A binder for this CYTH domain-containing protein has to match a chemically mixed surface. Alanines, a tyrosine and a leucine form a largely nonpolar patch, while the neighboring loop presents hydroxyls and backbone groups, with charged residues close by. Covering the patch is favorable, but any polar group that loses its water along the way needs a new partner.

Target: MGTTETEFEAKILDIEPERIRALLAGAGAEHVAERFQRRYVYDIPGRPGAWVRLRDTGSEVTLCVKEIRSEAIDGVSETETAVGDFDVTDALLGKLGYRPKAYQENRRSSWRLGGAAVEIDEWPLIPPYLEVEGESAAHVYATVAALGLPLSDLTSENTRRVYHRYGIDIERIARLTFG

Starting design, a helical minibinder of 73 residues: SKERIERQIRQAREALQRLSEKAQRVRQAYEDGEISREEARRRLAEIRETSEGVRGFLEELLRQLRRLEEEEQ

A model of the two together, with the target as the first chain:
């Protein structure tokens, strides 16, 4: 997250994970990790265009402040660092007056194919989706095409908007868990 | 290599055709009163965004194909 390189990403919704794993394996993709991820999201009092995210990816814990600068695609800025402990950092934020407004879980199967990151993401209440991230839009599309997946199904919507597609407003869910 | 590029060109063109068909179905659903104006606008914007991305990919593939054909000479 600390790099200055432009990254492109797109999703294909409503996938069957076992089929995608077979396509990735057949294409010679490298399996990188299976991760359980969780995060707390905090409002920043007096700053409705900014929020805090404390995230445990399964391999590291990060603290991020996100700020909306404009409505442009690159209009969200992030200031992020690694921290030592998820629970202790939440407690520290609590002593500073922050309370999480949401707790969210997801599972992620991470793969690499031709330099692109390919993720199978599972989130509560919605079908799994595929996410492909690359160095350019063309890199992303070429990766999807190499997997034999339809390019017409690609969307660039973020996870919140994906939930909206299934009729779910995650802003109204304090605890989004596999439960 | 050239065969892969040509296959991807076909995939991109097929996707653009499917996206055009999707857009027509959204317009028809709006005209038939099945979806609101706001929902139709939202869906058409999504289709337009994806179409622009696929079109850019197709243009890159066509440039790559032209280069390979020039190298064969």
């Amino acid at each position: 997250m600390g790099t200055t390189e432009t990254e492109f990403e797109a999703k294909i919704l409503d996938i069957e994970p076992e089929r995608i794993r077979a396509l990735l394996a057949g294409a010679g993709a490298e399996h990188v990790a299976e991760r359980f991820q969780r995060r707390y999201v905090y409002d920043i009092p007096g700053r409705p265009g900014a929020w805090v995210r404390l995230r445990d990816t399964g391999s590291e814990v990060t603290l991020c402040v996100k700020e909306i600068r404009s409505e442009a695609i690159d209009g969200v800025s992030e200031t992020e660092t690694a921290v030592g402990d998820f629970d202790v950092t939440d407690a520290l934020l609590g002593k500073l007056g922050y309370r999480p407004k949401a707790y969210q879980e997801n599972r992620r199967s991470s793969w690499r194919l031709g330099g692109a990151a390919v993720e199978i993401d599972e989130w509560p209440l919605i079908p799994p989706y595929l996410e492909v991230e690359g160095e350019s839009a063309a890199h992303v599309y070429a990766t999807v095409a190499a997997l034999g997946l339809p390019l017409s199904d690609l969307t660039s919507e973020n996870t919140r908007r994906v939930y909206h597609r299934y009729g779910i407003d995650i802003e109204r869910i304090a605890r989004l868990t596999f439960g | 290599s050239k065969e892969r590029i040509e296959r991807q060109i076909r995939q991109a063109r097929e996707a653009l055709q499917r996206l055009s068909e999707k857009a027509q179905r959204v317009r028809q659903a709006y005209e038939d009163g099945e979806i609101s104006r706001e929902e139709a606008r939202r869906r058409l914007a999504e289709i337009r965004e994806t179409s622009e991305g696929v079109r850019g990919f197709l243009e890159e593939l066509l440039r790559q194909l032209r280069r390979l054909e020039e190298e064969e000479q």

Nothing here is measured: structures and outcomes alike come from computational prediction. Substitutions are always in the binder, and residues numbered above 100 always belong to the target.

What happens in the opening round, with tyrosine in place of Phe57 and arginine in place of Glu60, both on helix 2?

Prediction: The variant ranks far lower, with no reliable binding pose. Phe57 lies on the target's Ala138, Tyr141, Ala142 and Leu151, while Glu60 has no consistent partner. An added hydroxyl may suit that nonpolar patch poorly, but the arginine could also be responsible.

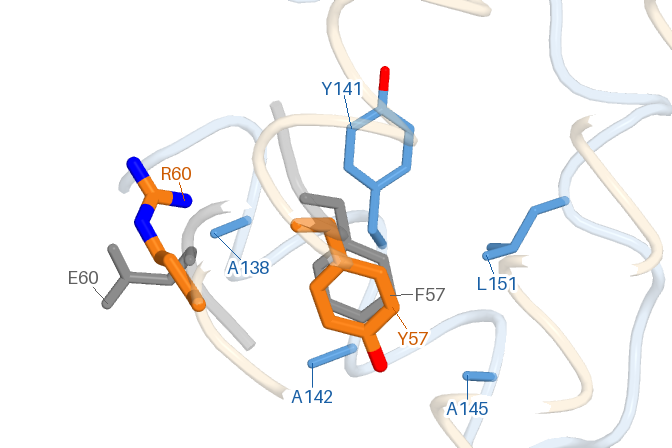
Tyrosine in place of Phe57 and arginine in place of Glu60 near Ala138 and Tyr141, with old side chains gray, new ones orange and target residues blue. The close-ups each come from a single predicted structure, whose polar contacts are dashed; the description keeps to bonds found in a majority of the models.

How does the starting design take arginine in place of Gly53, on helix 2?

Prediction: This is expected to reduce affinity sharply. Gly53 only grazes the target's Tyr141, and the variant finds no convincing placement. Glycine has no side chain, so it may allow a close approach that arginine blocks.

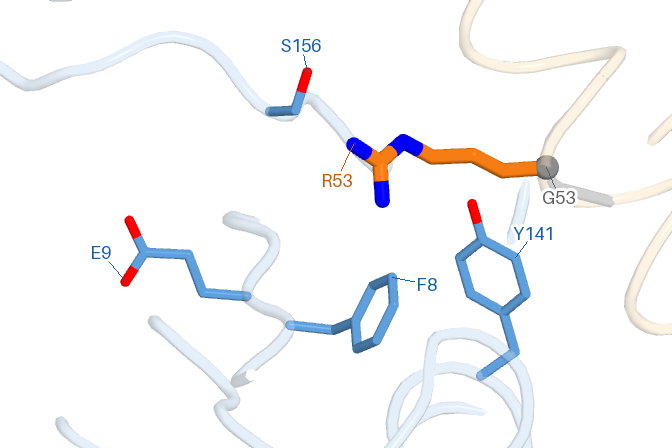
Arginine in place of Gly53, overlaid on the earlier pose near Tyr141 and Ser156.

What about arginine in place of Leu19, on helix 1?

Prediction: It ranks far below the starting design. Leu19 rests against the target's Ser152, whereas with arginine the pose becomes uncertain. Partly burying a charge there may be too costly.

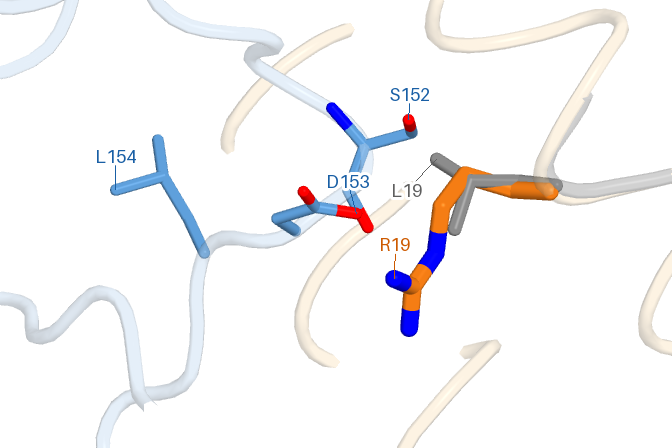
Arginine in place of Leu19, overlaid on the earlier pose near Ser152 and Asp153.

What comes of phenylalanine in place of Thr50, on helix 2?

Prediction: The variant ranks higher and becomes the best design so far. Threonine's hydrogen bond to the backbone of Leu154 gives way to a ring nestled against the target's Ala10, Tyr141, Leu154, Thr155 and Ser156. The nonpolar burial probably outweighs the lost bond. Nearby, the binder's Glu49 loses its hydrogen bond to Ser156, while Glu46 gains one to that residue's backbone and settles against Thr155.

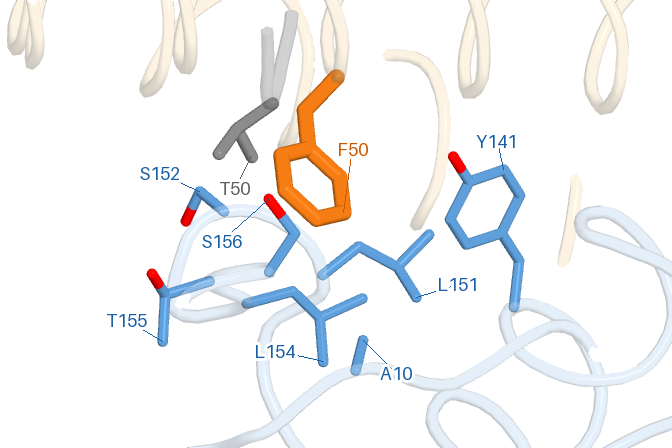
Phenylalanine in place of Thr50 among the target's Ala10, Tyr141, Leu154 and Thr155.

With Phe50 carried forward, what follows from tryptophan in place of Ala12 and serine in place of Lys22, both on helix 1?

Prediction: A large reduction in affinity is expected, and no dependable pose emerges. Ala12 just reaches the target's Leu151, and Lys22 hydrogen-bonds to the backbone of Ser152. Tryptophan may be too bulky, serine too short, or both.

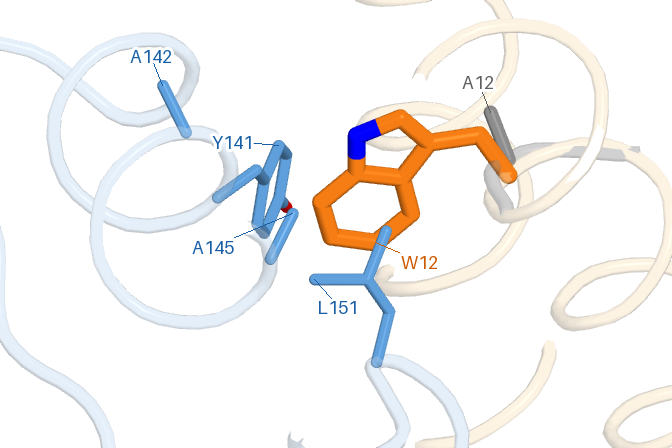
Tryptophan in place of Ala12, overlaid on the earlier pose near Ala145 and Leu151.

How does threonine in place of Glu46, on helix 2, fare?

Prediction: It ranks far lower than the best design so far. Glu46 hydrogen-bonds to the target's Thr155 and Ser156 and forms a salt bridge with Arg165. Threonine leaves the pose unresolved, suggesting that a small neutral hydroxyl cannot stand in for a carboxylate at this loop.

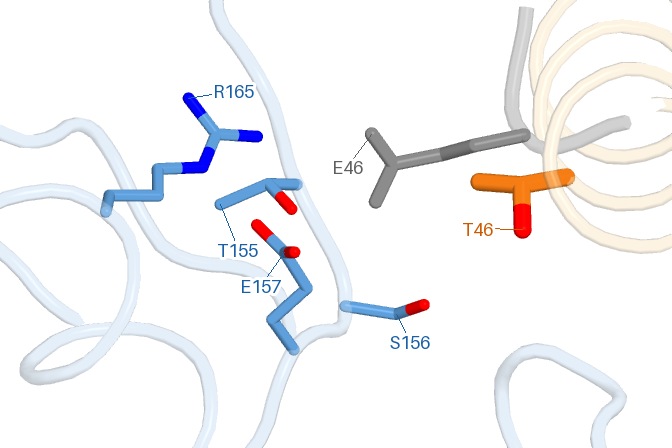
Threonine in place of Glu46 beside Thr155, Ser156 and Arg165.

What if the binder has arginine in place of both Phe50 and Glu60?

Prediction: Together they are expected to reduce affinity greatly. Arg50 hydrogen-bonds to the target's Tyr141 and the backbone of Leu154 but gives up most of the ring's packing, and Glu46 loses part of its hold on the loop. Arg60 leans on Ala138, and Lys22 gains a salt bridge with Asp153. The new polar contacts seem a poor trade for nonpolar burial, though neither arginine is tested alone.

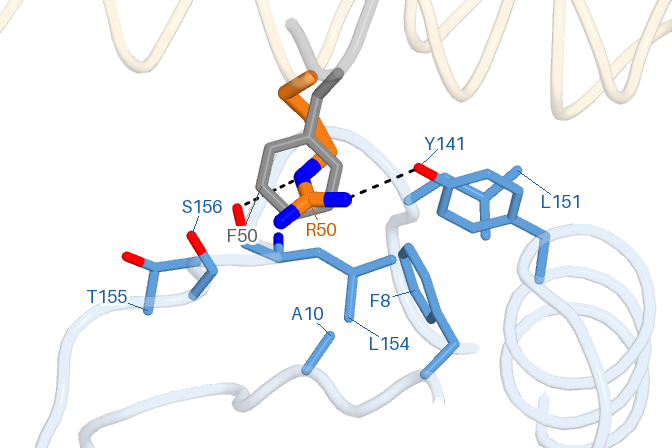
Arginine in place of Phe50 near the target's Ala10, Tyr141 and Leu154.

What is the effect of aspartate in place of Glu46 with tryptophan in place of Phe57?

Prediction: The pair is expected to enhance affinity, and both join Phe50 in the best design so far. Asp46 keeps the hydrogen bonds to the target's Thr155 and Ser156, without the Arg165 salt bridge. Trp57 spreads a larger ring over the residues that Phe57 covered. Elsewhere, the binder's Val54 now meets Tyr141, Gln8 eases off Ala145, and Glu39 and Arg43 come near like charges on the target. Fuller coverage of the patch or a snugger carboxylate could explain the gain, but this round cannot separate them.

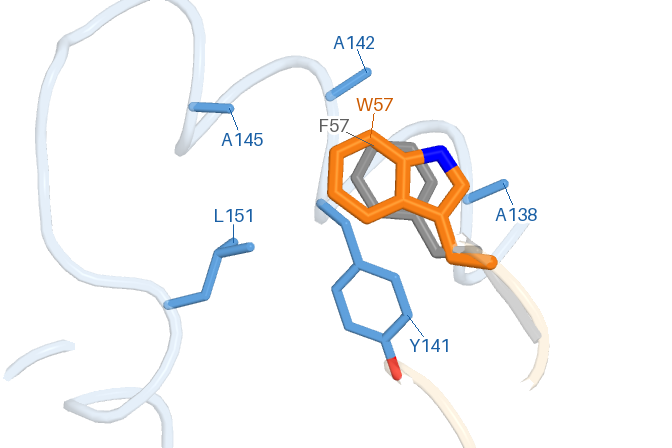
Tryptophan in place of Phe57 with Ala138, Tyr141, Ala142 and Leu151.

Where does serine in place of Lys22, paired with tryptophan in place of Glu60, leave the design?

Prediction: It ranks far lower and has no trustworthy pose. Serine is probably too short for lysine's hydrogen bond to the target's Ser152 backbone, and tryptophan adds bulk where Glu60 only skims Ala138. Both Ser22 variants fare badly, but each carries another substitution.

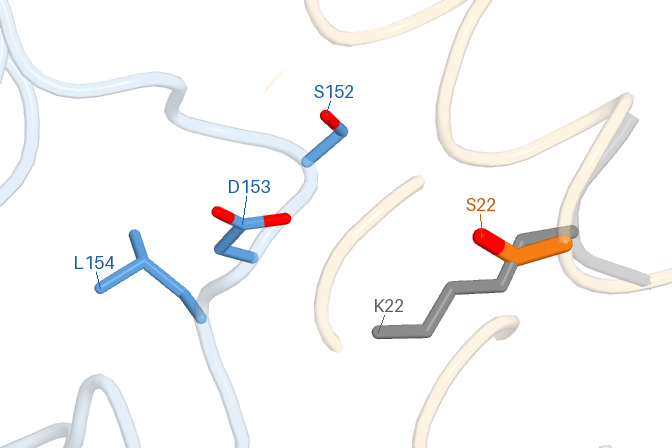
Serine in place of Lys22, overlaid on the earlier pose near Ser152 and Asp153.

And lysine in place of Arg18, on helix 1?

Prediction: The ranking is essentially unchanged, so Arg18 stays. Either side chain lies against the target's Ser152, suggesting that one long, positive residue serves about as well as the other.

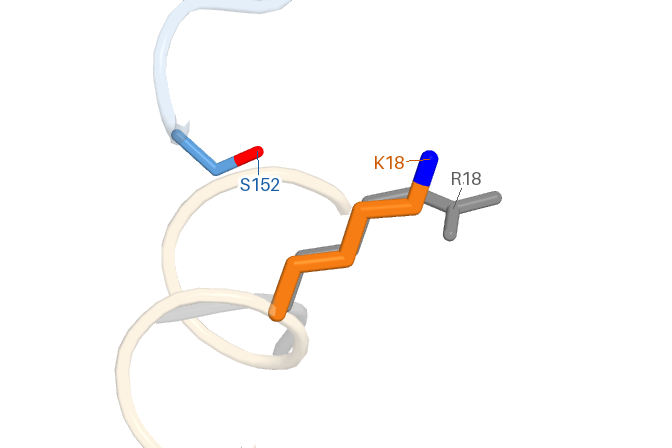
Lysine in place of Arg18 beside Ser152.

What happens on helix 2 with tyrosine in place of Val54 and alanine in place of Trp57?

Prediction: This combination ranks far lower, and the binder adopts a different pose. Tyr54 adds the target's Leu151 to valine's contact with Tyr141. Ala57 touches those same residues but loses Ala138 and Ala142. A ring at 54 apparently cannot replace the one at 57, and it may itself crowd the interface.

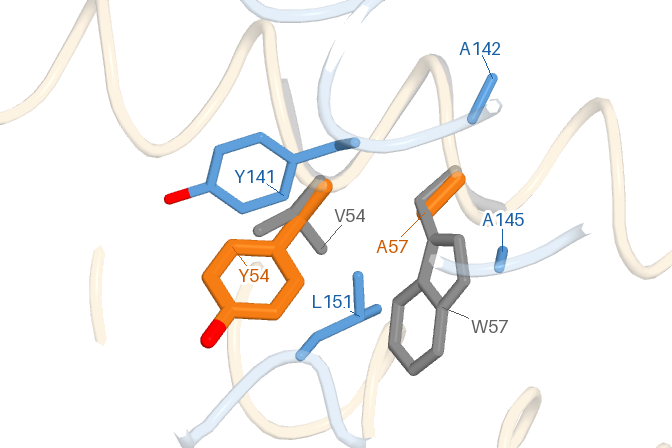
Tyrosine in place of Val54 and alanine in place of Trp57 near Tyr141 and Leu151, with the old binder overlaid on the new pose.

How does isoleucine in place of Phe50 compare?

Prediction: Expected affinity is about the same, and Phe50 is retained. Isoleucine keeps only the target's Leu154 and Thr155 among the ring's partners, while Asp46 loses a hydrogen bond to Ser156 and gains a salt bridge with Arg165. Nonpolar character seems to matter more here than aromaticity.

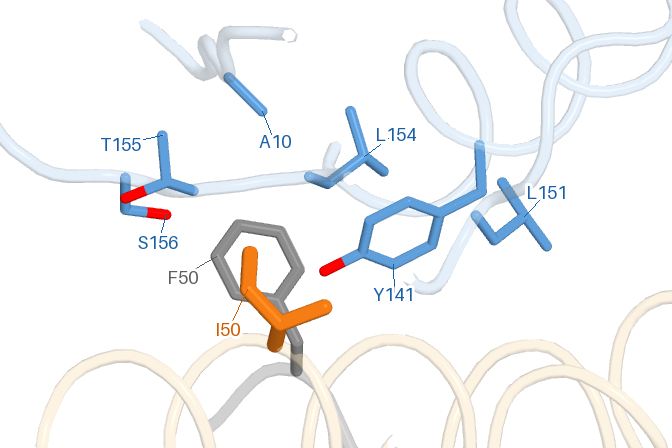
Isoleucine in place of Phe50 near Tyr141, Leu154 and Thr155.

What does tyrosine in place of Phe50 do?

Prediction: It is expected to reduce affinity steeply, leaving no well-defined pose. Phenylalanine fits among the target's Ala10, Tyr141 and loop residues, and tyrosine adds only a hydroxyl. That group may find neither room nor a hydrogen-bond partner.

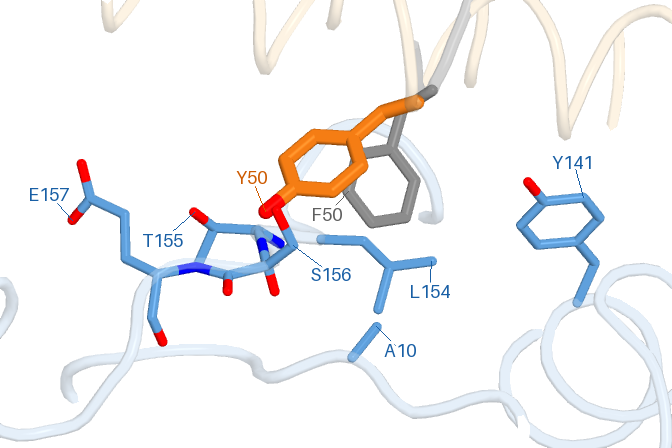
Tyrosine in place of Phe50, overlaid on the earlier pose near the target's Ala10, Tyr141 and Ser156.

How does the design respond to alanine in place of Val54?

Prediction: The variant ranks far lower. Alanine, like valine, contacts the target's Tyr141. Phe50 gains contact with the target's Phe8 and a backbone hydrogen bond to Tyr141, while the binder's Gln11 loses its packing against Ala145. Valine's extra bulk may help seat the helix, but the contacts do not clearly explain so large a drop.

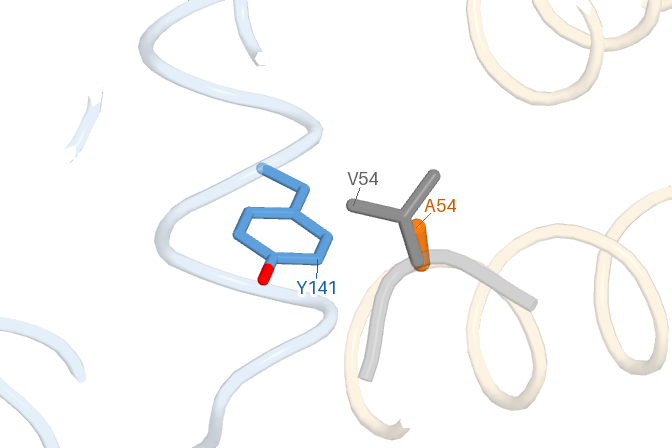
Alanine in place of Val54 beside Tyr141.

What about isoleucine in place of both Gln8 and Leu19, on helix 1?

Prediction: Affinity is expected to be much reduced. Ile8 lacks glutamine's faint contact with the target's Ala142, while Ile19 still meets Ser152. The binder's Gln11 stops packing against Ala145, and Arg42 comes to rest on Arg161. Isoleucine's branching near the backbone may suit this helix poorly, though neither position can be singled out.

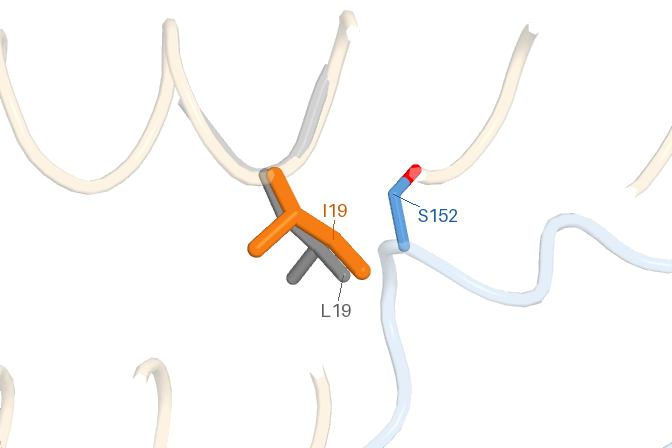
Isoleucine in place of Leu19 beside Ser152.

What if the binder instead has aspartate in place of Gln8 and phenylalanine in place of Leu19?

Prediction: It ranks about level with the best design so far, and neither substitution is kept. Phe19 takes over leucine's contact with the target's Ser152, and Asp8 merely brushes Ala145. The binder's Gln11 loses its hydrogen bond to the Ala145 backbone, perhaps offset at Arg161, where Glu39 gains a salt bridge and Arg42 adds packing.

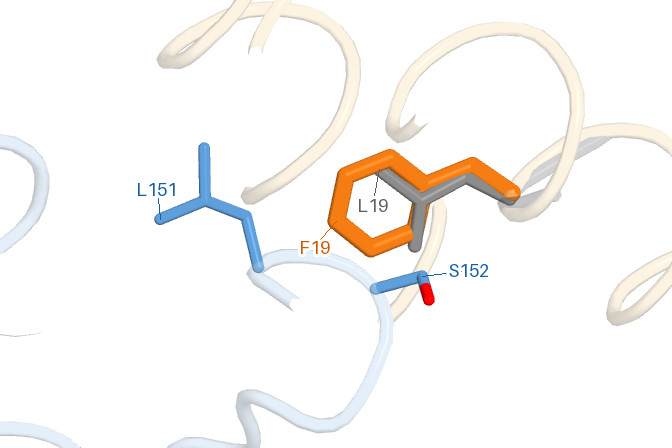
Phenylalanine in place of Leu19 near Leu151 and Ser152.

What results from serine in place of Gly53?

Prediction: The design ranks far lower. Serine presses against the target's Tyr141 and hydrogen-bonds to it, where glycine hardly makes contact, so lost interactions are not the explanation. Since arginine also fares badly here, the position may need the clearance that glycine provides.

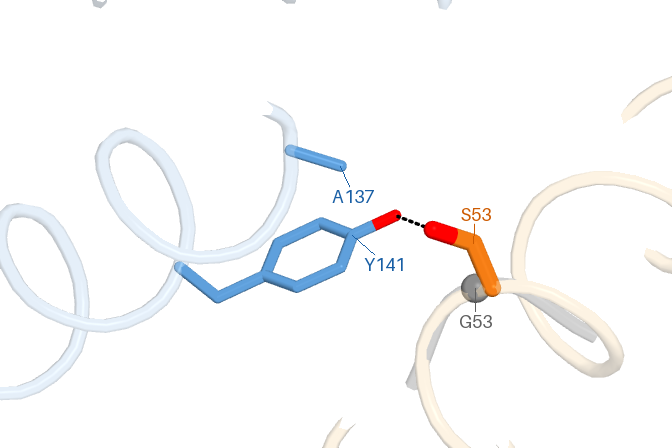
Serine in place of Gly53 near Ala137 and Tyr141.

How does methionine in place of Glu60 turn out?

Prediction: Little change in affinity is expected, so Glu60 remains. Methionine makes fuller contact with the target's Ala138, and the binder's Arg42 meets Arg161. Extra packing at these margins appears to add little.

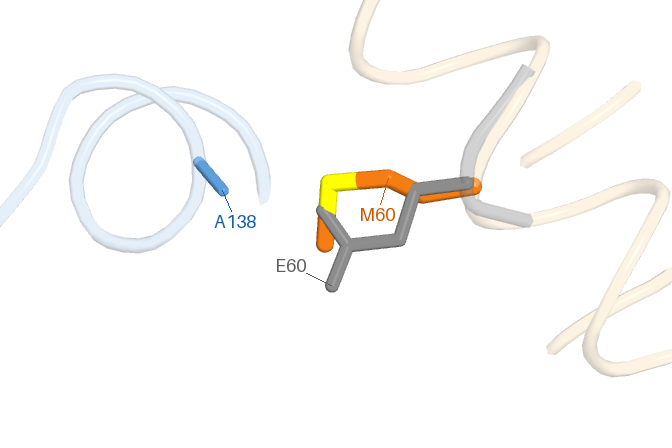
Methionine in place of Glu60 beside Ala138.

The best design overall has aspartate in place of Glu46, phenylalanine in place of Thr50 and tryptophan in place of Phe57. It ranks far higher than the start, and its interface is predicted with confidence.

Final design: SKERIERQIRQAREALQRLSEKAQRVRQAYEDGEISREEARRRLADIREFSEGVRGWLEELLRQLRRLEEEEQ

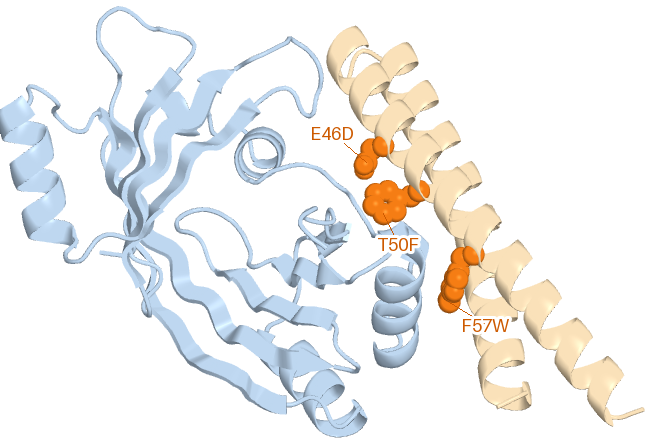
The whole final complex, with the target pale blue, the binder pale orange and the substituted side chains Asp46, Phe50 and Trp57 as orange spheres.

The predictions favor a binder whose helix 2 fits closely around the target's Tyr141. That means phenylalanine or isoleucine at 50, glycine at 53, valine at 54 and a large hydrophobic ring at 57, with a carboxylate at 46 to hydrogen-bond to Thr155 and Ser156. On helix 1, they favor keeping Leu19 against Ser152, with Gln11 and Lys22 reaching the target's backbone. Lysine at 18 and methionine at 60 are tolerated.

They disfavor polar groups at 50, even a small side chain at 53, alanine at 54, threonine at 46 and arginine at 19. Shortening Lys22 or Trp57 also looks risky, though that evidence comes only from paired substitutions. Around Tyr141, predicted affinity seems to depend more on nonpolar fit than on added hydrogen bonds.